# Designing a minibinder for Thermotoga maritima 8-oxoguanine DNA glycosylase/AP lyase

Target sequence: MEELLKELERIREEAKPLVEQRFEEFKRLGEEGTEEDLFCELSFCVLTANWSAEGGIRAQKEIGKGFVHLPLEELAEKLREVGHRYPQKRAEFIVENRKLLGKLKNLVKGDPFQSREFLVRNAKGIGWKEASHFLRNTGVEDLAILDKHVLRLMKRHGLIQEIPKGWSKKRYLYVEEILRKVAEAFGESPGKFDLYLWYLVKGKVDK

Starting binder sequence: SKMSPEKLREARRKARRDLRHVLGEIEEELRKAVEEGTGDDFHLANLFEEAYWAMDELVYLYNQ

Computed backbone of the complex, before any changes:
Amino acid sequence: MEELLKELERIREEAKPLVEQRFEEFKRLGEEGTEEDLFCELSFCVLTANWSAEGGIRAQKEIGKGFVHLPLEELAEKLREVGHRYPQKRAEFIVENRKLLGKLKNLVKGDPFQSREFLVRNAKGIGWKEASHFLRNTGVEDLAILDKHVLRLMKRHGLIQEIPKGWSKKRYLYVEEILRKVAEAFGESPGKFDLYLWYLVKGKVDK
Amino acid sequence: SKMSPEKLREARRKARRDLRHVLGEIEEELRKAVEEGTGDDFHLANLFEEAYWAMDELVYLYNQ
Repeated sequence: MEELLKELERIREEAKPLVEQRFEEFKRLGEEGTEEDLFCELSFCVLTANWSAEGGIRAQKEIGKGFVHLPLEELAEKLREVGHRYPQKRAEFIVENRKLLGKLKNLVKGDPFQSREFLVRNAKGIGWKEASHFLRNTGVEDLAILDKHVLRLMKRHGLIQEIPKGWSKKRYLYVEEILRKVAEAFGESPGKFDLYLWYLVKGKVDK
Repeated sequence: SKMSPEKLREARRKARRDLRHVLGEIEEELRKAVEEGTGDDFHLANLFEEAYWAMDELVYLYNQ
């Protein structure tokens, strides 16, 4: 833990303005986003479950409101054009998730732990990491995004002994609490702390 | 619309590579379980799901 915090302190001043700017954008989406805006962000998280963030961002740019409106076959074709690994299946997930339109604004403003569990149970292609990612991208601060890069960093610094290959509620909460304690020691919420970790690894702050 | 014949060939090639890759990952996880006693049931289950998704894409492309 001490070595990780030392590395983070070295980059804190450079990363802080980028982290704060990006989180303000997340808060704006959560506070001002329409159901369609939020659905496009949920769909981004569906796409990045087994794919790159760069690919997901490209797909959002190319498809836009098509996540909400395109028929299944046209959406799958768009996903294929942008290079998704599983365009047919992911289009199916996104179209099925349209049942959640009308509920998203309440979810992002509700209790984040309950909203996360609701999304895990009801949104296709959305597991514990993806639901946490979505809510964080709408300005929620209290959830950790336990993706493979974060887990590798945690293992390297001895915070976990092995990288989980799957999630239960209990396992996710356990590992999340470990990361939360490190975030507290750094003086940031888990949601913002994630962006500092990404800056440490990649030298930039994305979503 | 429809893919050009060239784009369809490229998509089919990619889908075959993606399926082969996932099958290779499954084979390695099974090798660990048999030879090292270190396989991971959750990882293996996730790989089987990915194999089905890769197969669905391949079937779709060959029905075009």

Every structure and binding effect here is a computer prediction, not a measurement.

## Trial 1

Problem. Do the binder replacements H21R, F42D and W53Y bring about stronger binding than that of the starting design?

Solution. Yes, stronger binding is predicted. The starting design has no reliable placement, whereas this one docks mainly through helix 2. There D42 forms a salt bridge with target R171, and Y53 lies against target Y86, K89, R90 and F93. On helix 1, R21 sits near the like charge of target R85. No replacement can be credited alone, and all three carry forward in the incumbent, the best design so far.

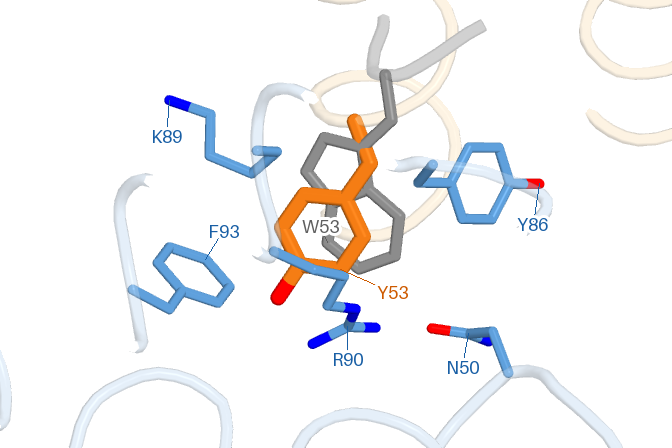
W53Y, with the old side chain gray, the new one orange, and target N50, Y86, K89, R90 and F93 blue. Only one of the repeated predictions is pictured each time, with dashes for its possible hydrogen bonds; a bond that most other predictions lack is treated as absent in the text.

## Trial 2

Problem. What's the likely effect of V22G?

Solution. Likely no real change. On helix 1, V22 only grazes target Y86, and glycine makes no lasting contact, so this valine seems to contribute little. The incumbent stays.

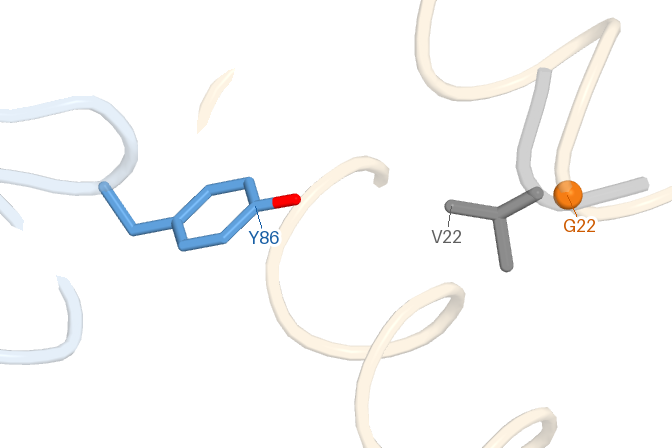
V22G beside target Y86.

## Trial 3

Problem. Characterise the binding outcome of D18I, H43D and Y53V.

Solution. Impaired binding is predicted. In the incumbent, D18 on helix 1 pairs with target R85, H43 on helix 2 rests against target K165, and Y53 covers the patch around target Y86. The variant cannot be placed reliably and is dropped. Valine may be too short for that patch, but the three effects cannot be separated.

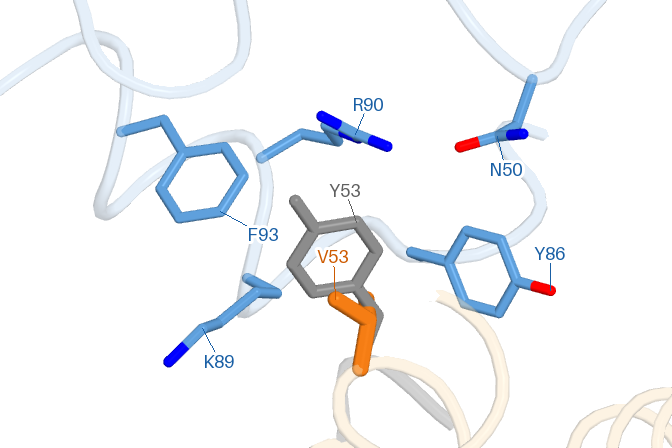
Y53V with target Y86, K89, R90 and F93.

## Trial 4

Problem. Does D18S give stronger binding than that of the incumbent?

Solution. No; predicted binding roughly matches the incumbent's. Serine gives up the salt bridge to target R85, only brushing that residue and target Y86. Binder E50 picks up a bridge to the same arginine, which may compensate. D18 is retained.

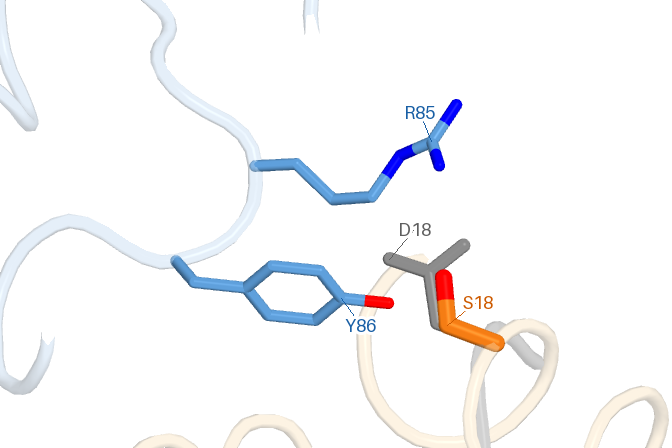
D18S near target R85 and Y86.

## Trial 5

Problem. What's the likely effect of A54M?

Solution. Likely little difference. From helix 2, methionine leans on target Y86, which alanine scarcely reaches. However, binder E50 loses its hydrogen bond to that tyrosine, among other shifts, so gains and losses may cancel. The incumbent stands.

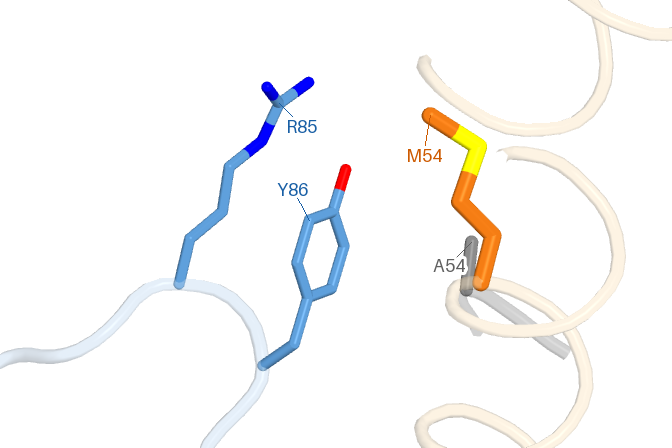
A54M near target R85 and Y86.

## Trial 6

Problem. Characterise the binding outcome of D56S.

Solution. Improved binding is predicted. On helix 2, D56 forms a salt bridge with target K89 but also lies close to the negative charge of target E92. Small, neutral serine merely skims the lysine. Relief from repulsion plausibly outweighs the lost bridge, a reminder to judge a charge by all its neighbours. S56 joins the incumbent.

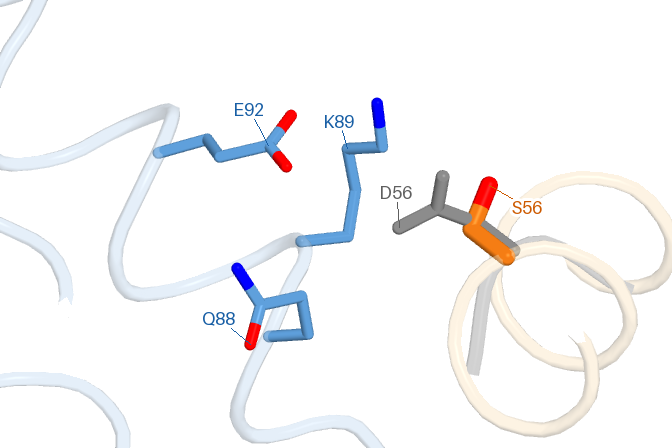
D56S with target Q88, K89 and E92.

## Trial 7

Problem. Do D18N, D42F and S56D strengthen binding relative to the incumbent?

Solution. No, predicted binding weakens. The first two replacements remove the acids that pair with target R85 and R171, while the third undoes the gain of trial 6. No dependable docking emerges. Any of the three may contribute, and none is kept.

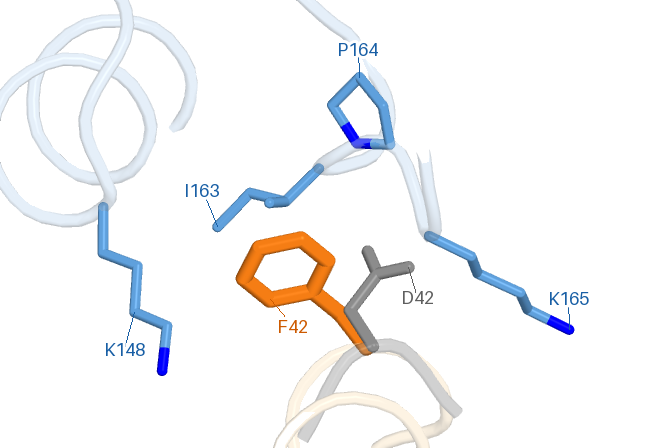
D42F, with the old binder laid onto the new pose, near target K148, I163, P164 and K165.

## Trial 8

Problem. What's the likely effect of D42F alone?

Solution. A loss in binding is expected. Phenylalanine lies along the same target loop as aspartate, touching G166, W167 and S168, but cannot form the salt bridge to target R171. This suggests that charge supplies something here that bulk cannot replace. D42 stays.

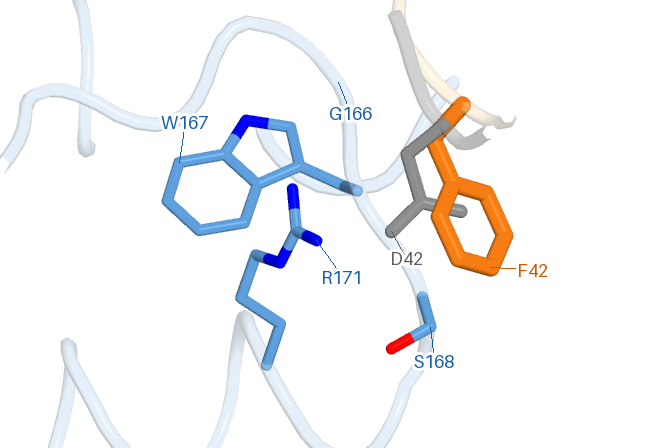
D42F with target G166, W167, S168 and R171.

## Trial 9

Problem. Characterise the binding outcome of E57D.

Solution. Modelled binding is impaired. On helix 2, E57 forms a salt bridge with target R80, rests on target P87 and hydrogen-bonds to the backbone of target Q88. Aspartate keeps the charge but is one methylene shorter, and the binder's placement becomes uncertain. Glutamate's reach is probably needed to make these contacts together, and E57 remains.

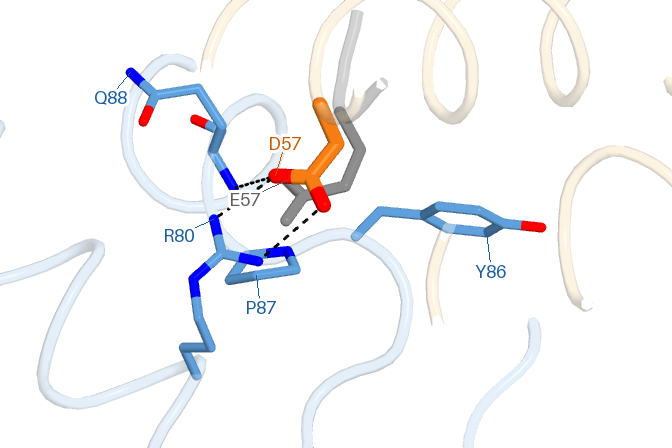
E57D with target R80, Y86, P87 and Q88.

## Trial 10

Problem. Do D18Y, D42V and E57L yield stronger binding than that of the incumbent?

Solution. No, predicted binding weakens greatly. The acids that pair with target R85, R171 and R80 all become uncharged, and no convincing complex forms. This agrees with trials 8 and 9, although each replacement's share is unknown. The incumbent holds.

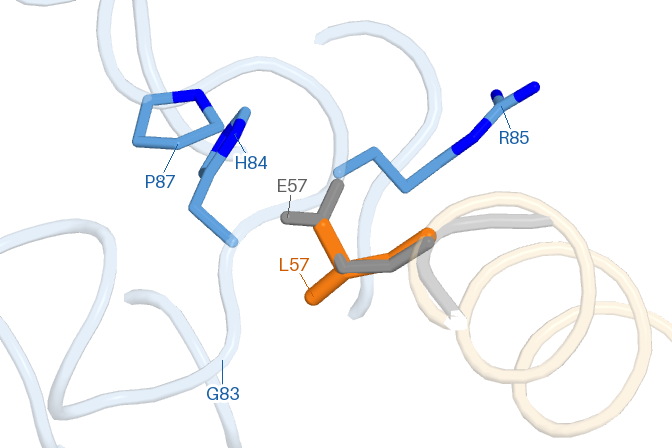
E57L, with the old binder superposed on the new pose, near target G83, H84, R85 and P87.

## Trial 11

Problem. What's the likely effect of E57A?

Solution. A large loss in binding is expected. Alanine can neither pair with target R80 nor accept the hydrogen bond from the backbone of target Q88, and the binder has no clear placement. Removing the carboxylate appears to cost even more than shortening its reach. The replacement is discarded.

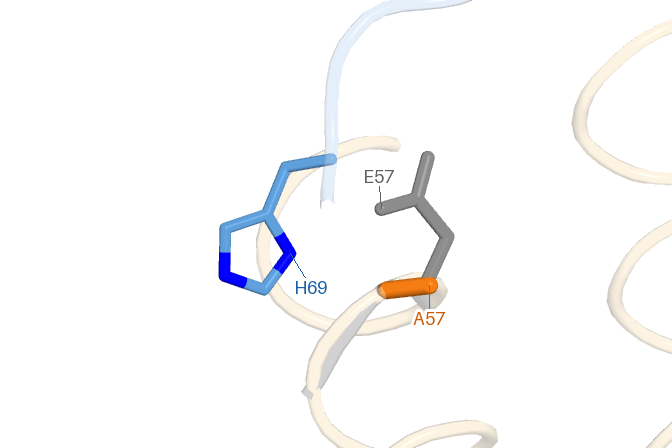
E57A, with the old binder laid onto the new pose, near target H69.

## Trial 12

Problem. Characterise the binding outcome of Y53E.

Solution. Greatly improved binding is predicted. Like tyrosine, glutamate lies against target Y86, K89 and F93, but it turns simple contact with target R90 into a salt bridge. Its methylenes seem to supply enough packing while its carboxylate complements the basic patch. E53 enters the incumbent.

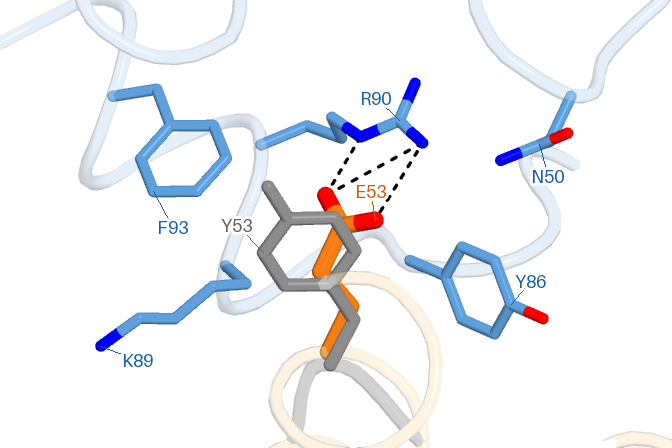
Y53E with target Y86, K89, R90 and F93.

## Trial 13

Problem. Does Y52E bring about stronger binding than that of the incumbent?

Solution. No, computed binding weakens sharply. On helix 2, Y52 both rests against target K89 and hydrogen-bonds to it. Glutamate could in principle pair with lysine, yet the variant finds no trustworthy docking. The ring's packing may be needed, or another acid beside binder E53 may crowd negative charges. Y52 is kept.

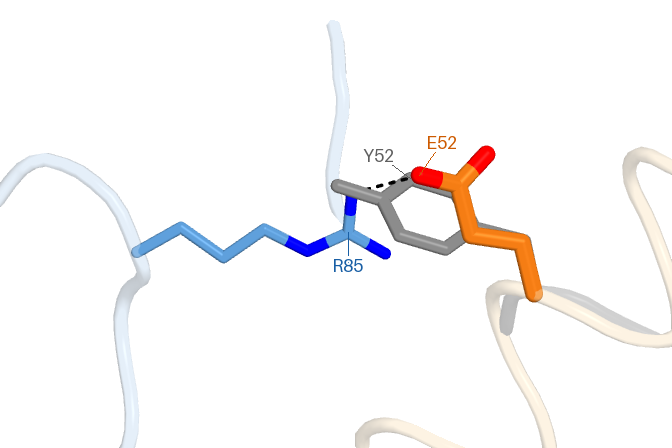
Y52E, with the old binder superposed on the new pose, near target R85.

## Trial 14

Problem. What's the likely effect of R16L, H43Y and E53Y?

Solution. A large loss in binding is predicted. Binder position 16 on helix 1 makes no lasting target contact either way, and Y43 touches target K165 as histidine does. Y53 preserves packing but loses the salt bridge to target R90. Since trial 12 isolates that exchange, it is the probable main cause, though the others may add to it. The incumbent stays.

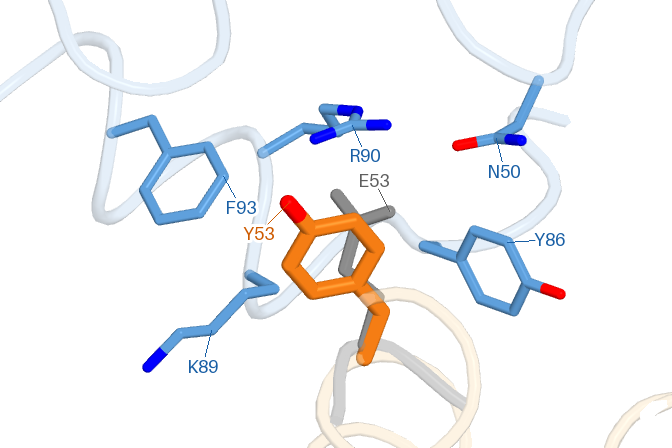
E53Y with target Y86, K89, R90 and F93.

## Trial 15

Problem. Characterise the binding outcome of A54V.

Solution. Predicted binding is essentially unchanged. In this incumbent A54 already meets target Y86, and valine does the same, while some contacts with target R85 and R171 drop away. As with methionine, extra bulk offers no evident benefit, so A54 remains.

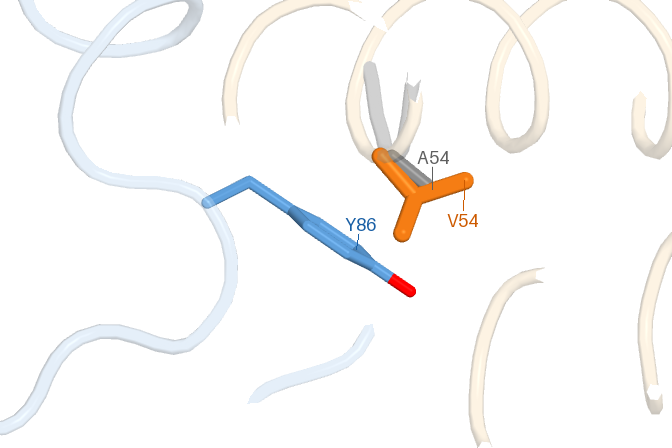
A54V beside target Y86.

## What the target wants from a binder

The best design overall comes from trial 12: SKMSPEKLREARRKARRDLRRVLGEIEEELRKAVEEGTGDDDHLANLFEEAYEAMSELVYLYNQ

It carries H21R, F42D, W53E and D56S and is predicted to bind far better than the start, with moderate confidence in the modelled interface.

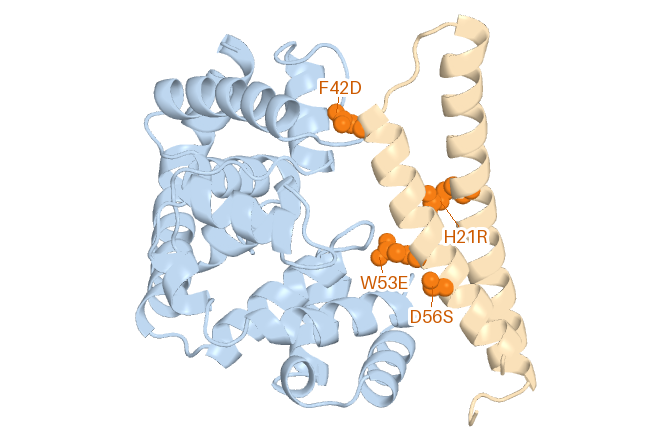
The final complex, with the target pale blue, the binder pale orange and side chains that differ from the start as orange spheres.

The predictions favor a helix that presents acids to the target's arginines: D42 to target R171, E53 to target R90 and E57 to target R80. At binder position 57, length appears to matter as well as charge. Beside target K89, they favor tyrosine at binder position 52 and a small, neutral serine at 56.

Acids do not help everywhere: the predictions argue against glutamate at binder position 52 and against aspartate at 56, near target E92. They also disfavor phenylalanine at 42, a return to tyrosine at 53, and shortening or neutralising E57. Binder positions 18, 22 and 54 tolerate the single replacements tried, but gain nothing clear from them.